# Reading a Nanobody Interface on Endoribonuclease Nob1

A binder for this site on the endoribonuclease Nob1, from Methanomicrobiaceae, has to satisfy several kinds of chemistry at once. A short strand offers backbone hydrogen bonds along with arginine, isoleucine and histidine side chains, while nearby helices add nonpolar surface and a negative charge.

Target sequence: MEEHTKKRVVLDASVFFTDLPVEGECYTTPAVLSEIKTQAAKMRLALLEEQGLRIHAPGPAATAEVAVAARKSGDATVLSETDTGILALARELDAAVMTDDFAVQNTAQRLGVPVIPILQRRAKKRTWKYRCTGCGRYWSAPGVCQVCGAEIRRAGSGKKY

Starting nanobody (VHH): EVKLVESGGGLVQPGGSLRLSCAASGRTFDVLAMGWYRQTPGKQRDLVAGIFDNGYTLYGDSVKGRFTISRDNTKNTVYLQMNSLKPEDTAVYYCAAGTELYKGRSTSDYWGQGTQVTVSS

Structure prediction before any mutation:
């Protein structure tokens, strides 16, 4: 049975203006949160805090590394201190950044920081809630497994604690 | 490394007030956040209040509106003003310092020894 480690994700300020689900260990910086002004964004913040959002200050070494990368990408003049902070934190945590800001995305590529766009095209994603009782394959619906012929039933969480 | 020295705990009647202090000393350049967690026997430490060096504050839901955290950056000291105290606030209060604040299970890098707060008639 495969053990899964939660992926770490650093949230840009614009995430707080959406209601899109965010999965994994979520982080943001105090600078991002200081920019949250609207009541709707504050309510979104409260929800994410209840779900385990961690507020983490980026360190100076990672901040300096980001500044160098931004100069090389040509984005140094458009990358805010807040944006630098989310990239620095992502480097420290080996995390992805959730953002639609192109300057952040460009700098992230030079840093090897994965980017998760906020306004993704909606893909028709299947929900893999069903598992074959014979072979253990995951399916989107109950029925008879096309591989081994056993019954496919709703799966529970099998993750190790 | 970093030492945290707490003061201000004690016994108080319901509805009363206490002020906790925590001073950080040592290698404090890595201390970007300070705050307070509390623990009752048999339970994990829960965030009470925290403050980052940029002034951003975070409060546990049960204390919001009653407790106020403040920081004197020149002294690396945080204060927790606790008003309208309730018996449910009875706990050991730990000063914590590090780079992260989290409402759930504590992950702070440095801890004080704890100070008892008891709210009882």
């Amino acid at each position: 049975m495969e053990e899964h480690t939660k992926k770490r994700v650093v949230l840009d300020a614009s995430v707080f203006f959406t209601d899109l689900p965010v999965e994994g260990e979520c982080y943001t910086t105090p600078a991002v949160l200081s920019e949250i002004k609207t009541q709707a964004a504050k309510m979104r913040l409260a929800l994410l805090e209840e779900q385990g959002l961690r507020i983490h200050a980026p360190g100076p070494a990672a901040t300096a590394e980001v500044a160098v990368a931004a100069r090389k990408s040509g984005d140094a003049t458009v990358l805010s201190e807040t944006d630098t902070g989310i990239l620095a934190l992502a480097r420290e945590l080996d995390a992805a950044v959730m953002t639609d800001d192109f300057a952040v995305q460009n700098t992230a590529q030079r840093l090897g920081v994965p980017v998760i766009p906020i306004l993704q095209r909606r893909a028709k994603k299947r929900t893999w809630k069903y598992r074959c009782t014979g072979c253990g394959r995951y399916w989107s619906a109950p029925g008879v497994c096309q591989v081994c012929g056993a019954e496919i039933r709703r799966a529970g969480s099998g993750k190790k604690y | 490394e970093v030492k945290l020295v707490e003061s201000g705990g004690g016994l108080v009647q319901p509805g009363g007030s206490l002020r906790l202090s925590c001073a950080a000393s040592g290698r404090t350049f890595d201390v970007l956040a300070m705050g307070w967690y509390r623990q009752t026997p048999g339970k994990q430490r829960d965030l009470v209040a925290g403050i980052f060096d940029n002034g951003y504050t975070l409060y546990g839901d049960s204390v919001k509106g009653r407790f106020t955290i403040s920081r004197d950056n020149t002294k690396n000291t945080v204060y927790l003003q606790m008003n309208s105290l309730k018996p449910e606030d009875t706990a050991v209060y730990y000063c914590a310092a590090g780079t992260e604040l989290y409402k759930g299970r504590s992950t702070s890098d440095y801890w004080g020894q704890g100070t008892q707060v008891t709210v009882s008639s």

All structures and binding effects here are computed rather than measured, and they may be mistaken. Residues are numbered sequentially along each chain, without an antibody numbering scheme.

The starting binder lays its CDR3 loop along the target's strand, forming backbone hydrogen bonds with target Ile55 and Ala57. CDR2 covers the area around target Pro30, and CDR1 reaches Ala57. Each mutant changes one binder residue and is compared with the template, the best design so far, which is replaced only when a mutant outranks it.

## The rim of the interface

Here's the takeaway for p.Leu32Tyr: predicted binding deteriorates. In the template, Leu32 of CDR1 rests against target Ala57, whereas the mutant has no reliable bound position. A longer ring with a polar tip may suit this small nonpolar contact less well.

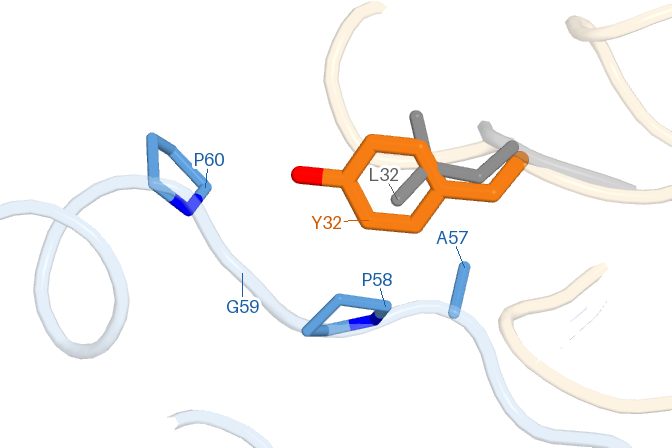
Close-up of p.Leu32Tyr, with the old side chain gray, the new one orange, and target Ala57, Pro58, Gly59 and Pro60 blue. Only one of the repeated predictions is pictured each time, with dashes for its possible hydrogen bonds; a bond that most other predictions lack is treated as absent in the text.

In the p.Thr107Tyr mutant, the binder's modelled hold on the target is far weaker. Thr107 of CDR3 only grazes target Arg54, yet with tyrosine the binder cannot be placed with confidence. So faint a contact does not explain the loss, though added bulk may contribute.

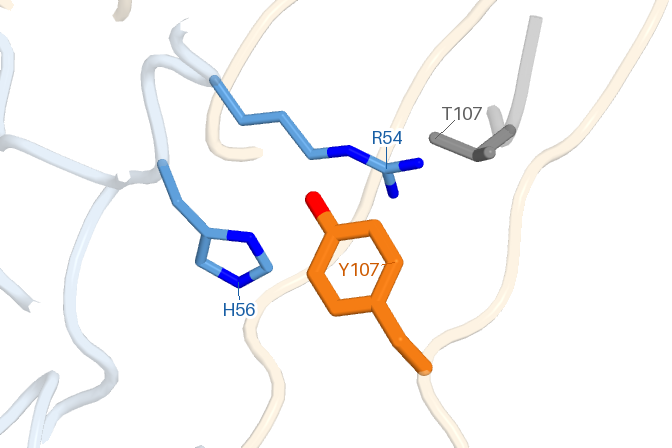
The p.Thr107Tyr mutant laid onto the template's pose, with target Arg54 and His56.

## The helical patch and the neighbouring strand

Owing to p.Tyr56Leu, the complex is predicted to weaken sharply. Tyr56 of CDR2 lies against the target's helical Pro30 and Leu33, and the leucine mutant yields no dependable arrangement. Aromatic rings often stack well on proline, so being hydrophobic may not be enough here.

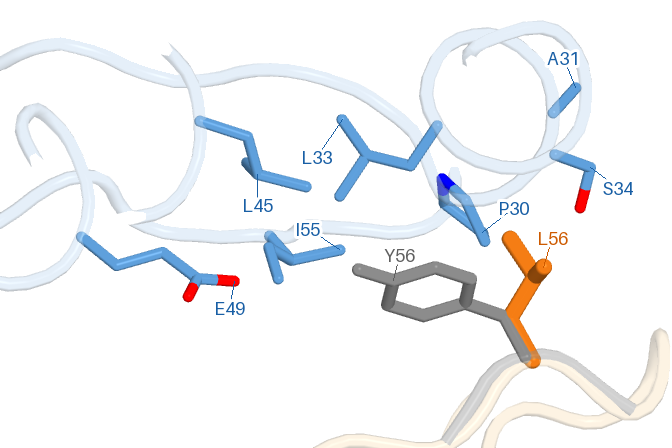
Overlay of p.Tyr56Leu on the template's pose, with target residues including Pro30 and Leu33.

If p.Asn54Asp is introduced into the binder, binding is expected to weaken greatly. Asn54 of CDR2 hydrogen-bonds to target Ser34, while the aspartate's contacts are uncertain. Aspartate keeps the shape but adds a charge and cannot donate a hydrogen bond, and either difference could matter.

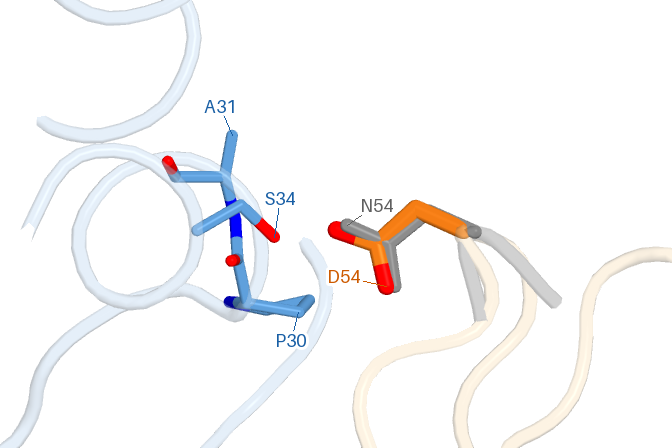
Overlay of p.Asn54Asp, with target Pro30, Ala31 and Ser34.

For p.Tyr102Phe, the computed call is far worse. Tyr102 of CDR3 leans on target Gly52 and Arg54, and no trustworthy complex emerges with phenylalanine. Only a hydroxyl is removed, which suggests that polarity matters here, although the template shows no hydrogen bond from that group to the target.

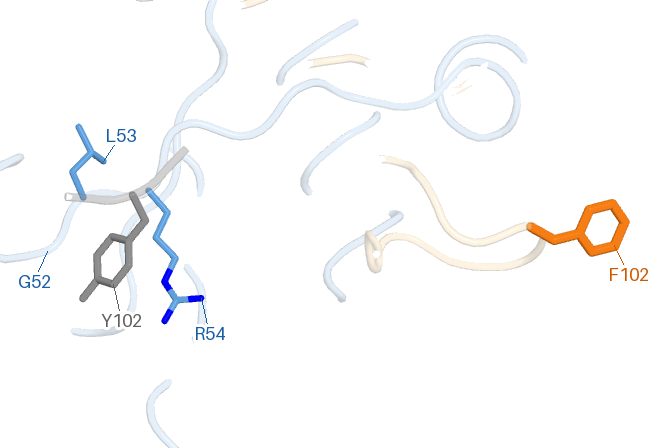
Overlay of p.Tyr102Phe, with target Gly52, Leu53 and Arg54.

The takeaway for p.Glu100Leu is that predicted binding deteriorates severely. Glu100 of CDR3 sits against target Arg54 and His56, forming a salt bridge with the first and a hydrogen bond with the second. Leucine's side chain can form neither, a likely reason why this mutant has no clear binding mode.

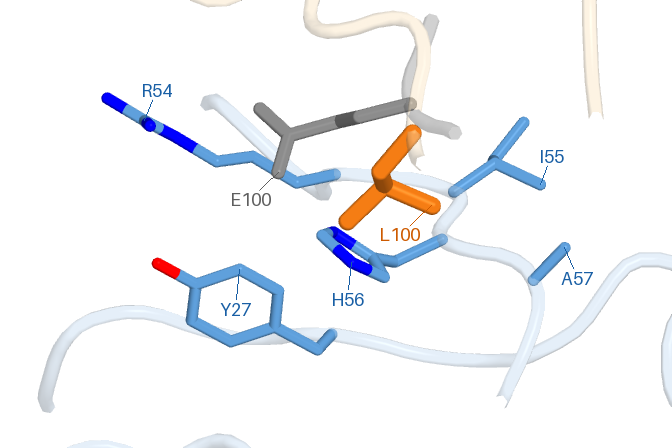
Overlay of p.Glu100Leu, with target residues including Arg54 and His56.

In the p.Tyr56Trp mutant, the binder's predicted grip is much weaker. Tyrosine's packing against target Pro30 and Leu33 gives way to an unresolved interface. Tryptophan is also aromatic, so its larger ring system or differently placed polar group may be the difficulty.

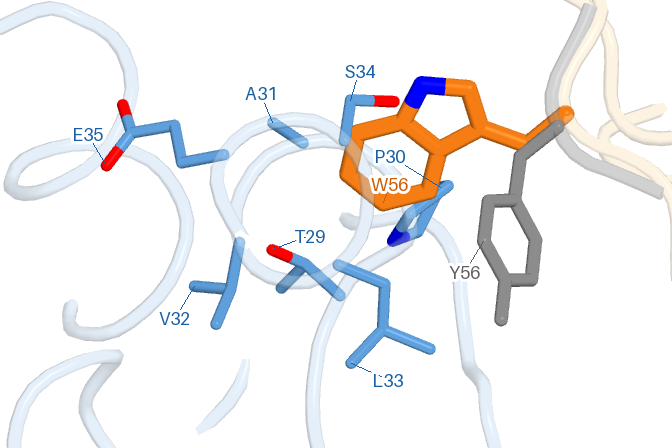
Overlay of p.Tyr56Trp, with the target stretch from Thr29 to Glu35.

Owing to p.Leu101Trp, the modelled complex weakens greatly. Leu101 of CDR3 pairs with target Ile55 through a backbone hydrogen bond, which cannot be confirmed in the poorly defined mutant complex. Tryptophan has the same backbone groups, so its bulk plausibly keeps the loop from lining up with the strand.

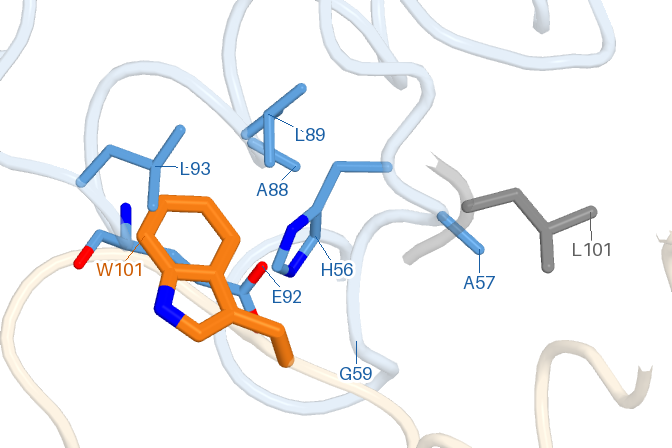
Overlay of p.Leu101Trp, with target residues including His56, Ala57 and Leu89.

## Target Glu49 and the surface around Pro30

If the binder carries p.Lys103Tyr, binding is expected to fall steeply. Lys103 of CDR3 lies against target Glu49 and forms a salt bridge with it, while tyrosine has no well-supported placement. Losing the positive charge opposite this helical glutamate is the simplest interpretation.

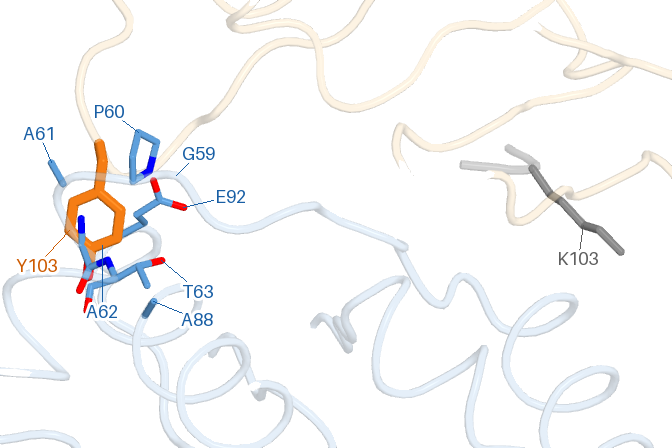
Overlay of p.Lys103Tyr, with target residues including Gly59, Pro60 and Glu92.

The predicted call on p.Asn54His is far worse. The template's hydrogen bond to target Ser34 has no reliable counterpart, because the mutant's position is uncertain. Histidine can both donate and accept hydrogen bonds, so this result and the aspartate one together suggest a need for a compact, neutral amide.

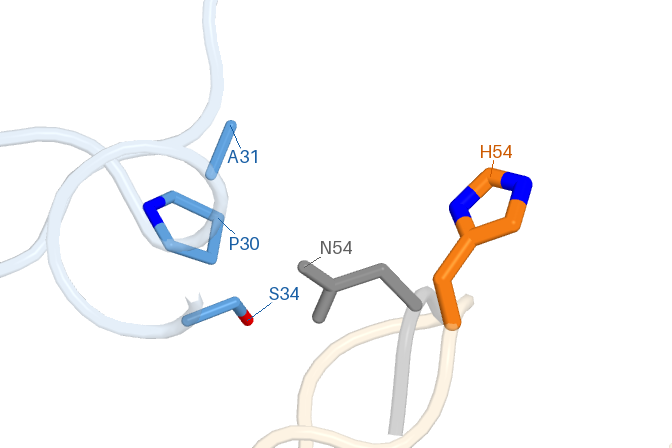
Overlay of p.Asn54His, with target Pro30, Ala31 and Ser34.

Here's the takeaway for p.Phe52Gln: computed binding deteriorates badly. Phe52 of CDR2 touches target Pro30, Ile55 and Ala57, spanning helix, strand and loop. The mutant does not settle convincingly on the target, probably because flexible, polar glutamine covers this nonpolar patch poorly.

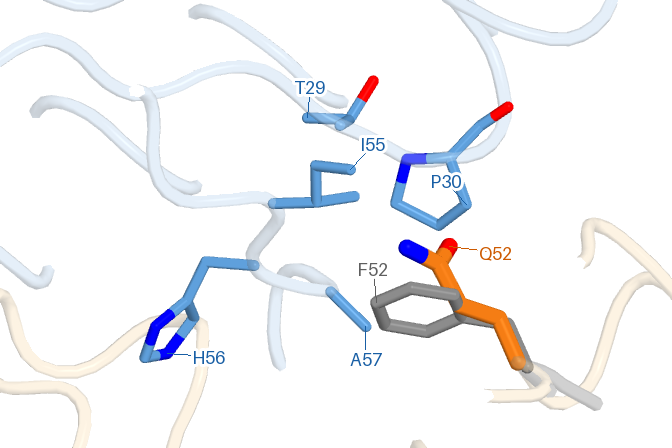
Overlay of p.Phe52Gln, with target residues including Pro30, Ile55 and Ala57.

In the p.Lys103Gln mutant, the expected hold on the target is far weaker. Glutamine is polar and flexible but cannot reproduce lysine's salt bridge to target Glu49, and its own contacts remain undetermined. With tyrosine and glutamine both faring poorly, charge looks like the missing property.

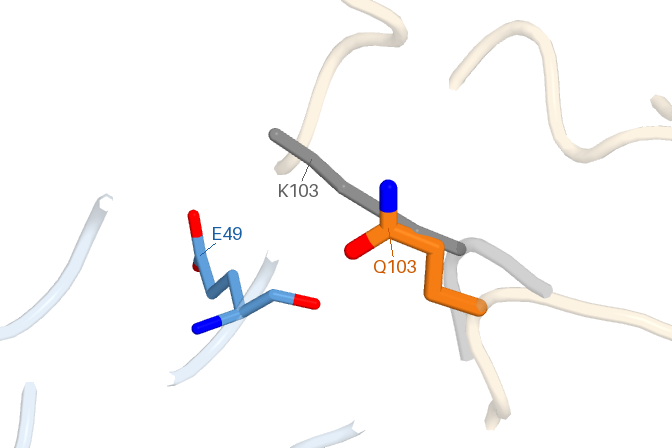
Overlay of p.Lys103Gln, with target Glu49.

Owing to p.Tyr56Phe, the complex is predicted to become much weaker. The ring that meets target Pro30 and Leu33 is retained, yet no credible bound structure results. Leucine, tryptophan and phenylalanine all lack tyrosine's hydroxyl, which hints at a role for it that the contacts do not reveal.

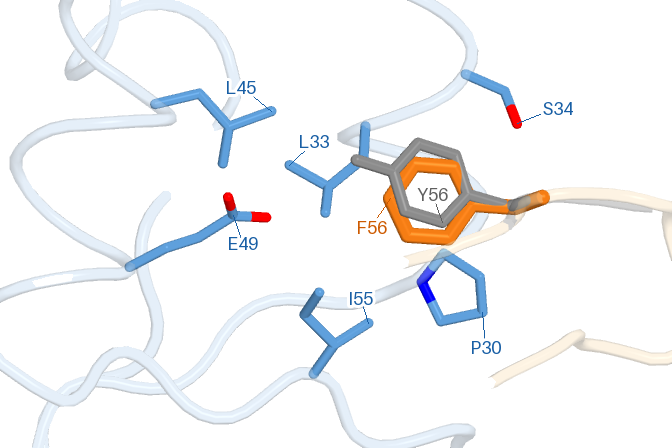
Overlay of p.Tyr56Phe, with target residues including Pro30, Leu33 and Glu49.

If p.Phe52Tyr is introduced, modelled binding weakens drastically. Phenylalanine's fit against target Pro30, Ile55 and Ala57 is replaced by an ill-defined interface. As with glutamine, the likely cost is placing a polar group against nonpolar surface without a hydrogen-bonding partner.

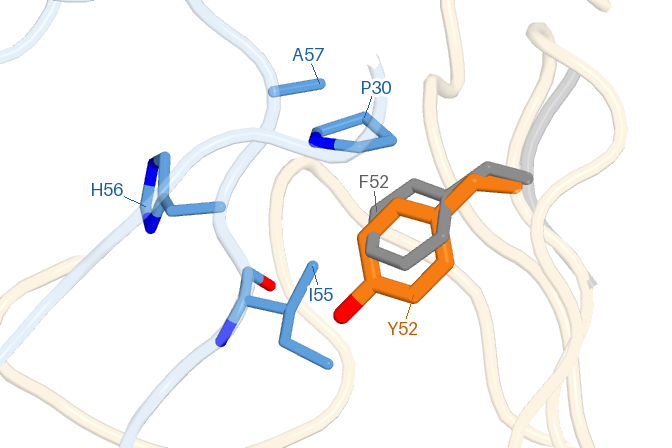
Overlay of p.Phe52Tyr, with target Pro30, Ile55, His56 and Ala57.

## CDR3 along the strand, CDR2 at the helix

For p.Tyr102Thr, the computed call is better. Where tyrosine lies against target Gly52 and Arg54, threonine only brushes target Leu53 and Arg54, so direct contacts do not explain the gain. Given the phenylalanine result, this position may favor a hydroxyl while having no need for a ring. This mutant becomes the template.

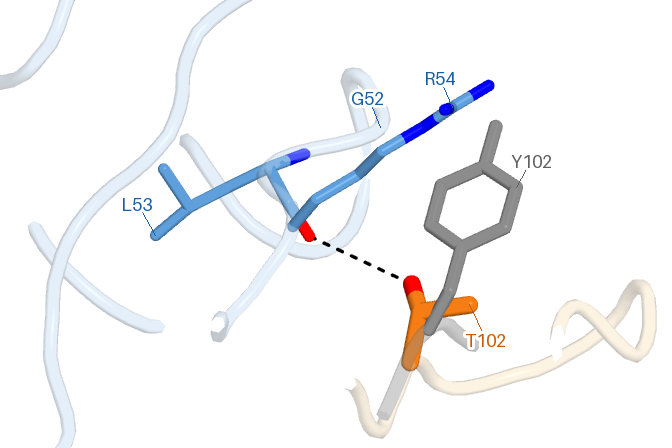
Close-up of p.Tyr102Thr, with target Gly52, Leu53 and Arg54.

The takeaway for p.Asn54Tyr is a large drop in predicted binding. In the current template, binder Asn54 nestles against target Pro30, but the tyrosine mutant cannot be reliably positioned. A large ring may crowd the helix, consistent with a preference for the small, neutral amide. The template keeps Asn54.

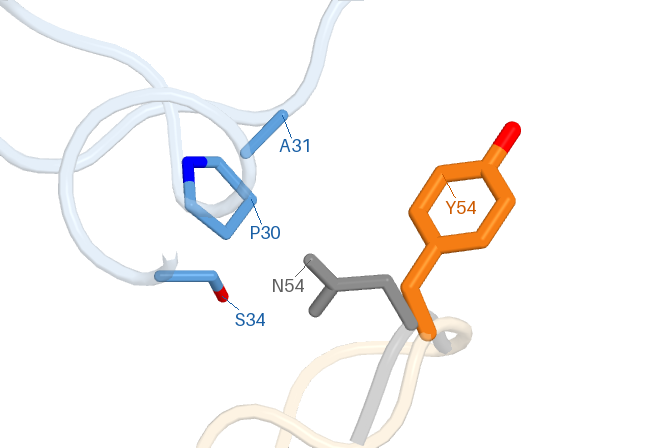
Overlay of p.Asn54Tyr, with target Pro30, Ala31 and Ser34.

In the p.Leu101Val mutant, the binder's predicted hold is stronger. Valine preserves the backbone hydrogen bond to target Ile55, and the differences appear elsewhere. Binder Thr102 now packs against target Arg54 and hydrogen-bonds to the backbone of target Ile55. Binder Arg105 also meets Arg54, while binder Leu58 loses contact with Ile55.

Valine is small and beta-branched, a shape that favors an extended backbone, so it may seat the loop along the strand in a way that bulky tryptophan cannot. The template now carries both Val101 and Thr102.

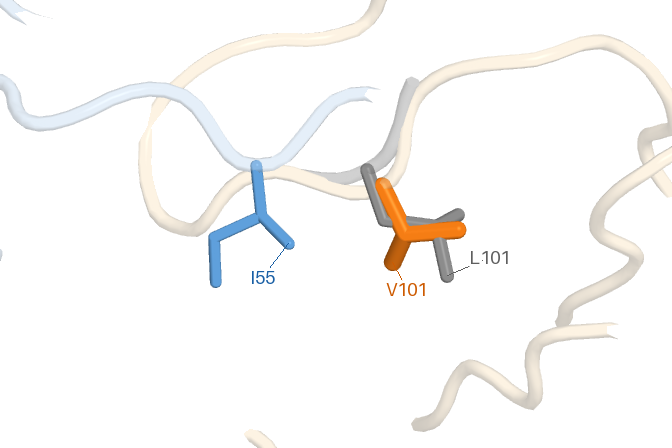
Close-up of p.Leu101Val, with target Ile55.

Owing to p.Glu100Thr, the complex is expected to weaken sharply. In this template, Glu100 still contacts target Arg54 and His56 and keeps its salt bridge to the arginine, whereas the mutant's binding mode is unclear. Polar threonine and nonpolar leucine both fare poorly, which points to glutamate's charge and reach. The template retains Glu100.

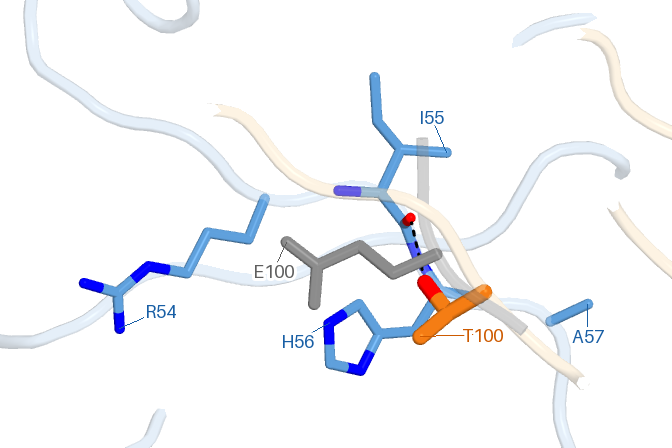
Close-up of p.Glu100Thr, with target Arg54, Ile55, His56 and Ala57.

## The whole interface

The highest-ranked design combines p.Tyr102Thr and p.Leu101Val. It is predicted to bind far better than the starting nanobody, and its interface is modelled with confidence.

Its sequence: EVKLVESGGGLVQPGGSLRLSCAASGRTFDVLAMGWYRQTPGKQRDLVAGIFDNGYTLYGDSVKGRFTISRDNTKNTVYLQMNSLKPEDTAVYYCAAGTEVTKGRSTSDYWGQGTQVTVSS

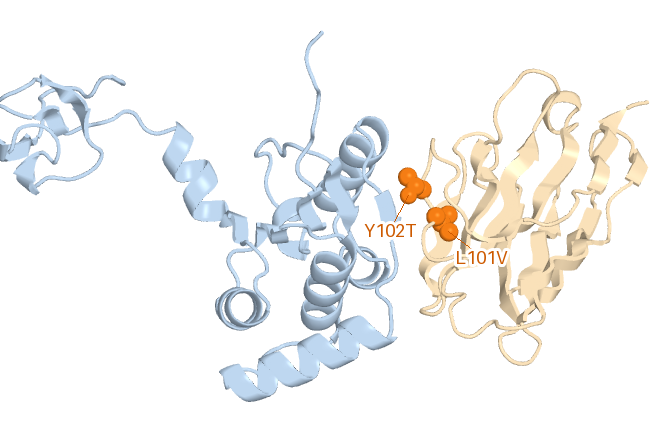
The whole final complex, with the target pale blue, the binder pale orange, and the side chains changed by p.Leu101Val and p.Tyr102Thr as orange spheres.

The predictions favor a CDR3 that follows the target's strand. Binder Thr99 and Val101 pair with the backbone of target Ala57 and Ile55, while Thr99 also hydrogen-bonds to target His56 and Thr102 to the Ile55 backbone. Compact, beta-branched residues do best at binder positions 101 and 102, although valine is tested only alongside Thr102. Complementary charges flank this pair, with binder Glu100 facing target Arg54 and binder Lys103 facing target Glu49.

In CDR2, the models prefer nonpolar Phe52 over target Pro30, Ile55 and Ala57, the neutral amide of Asn54 beside target Ser34, and Tyr56, complete with its hydroxyl, against target Pro30 and Leu33. CDR1 adds nonpolar contacts, from Leu32 to target Ala57 and from Phe29 to target Pro60.

The predictions argue against neutralizing either salt bridge, adding polarity at binder position 52, or introducing large rings at positions 32, 54, 101 and 107. They also discourage treating conservative mutations as safe, since aspartate at 54 and every phenylalanine–tyrosine exchange tried carry a large computed cost.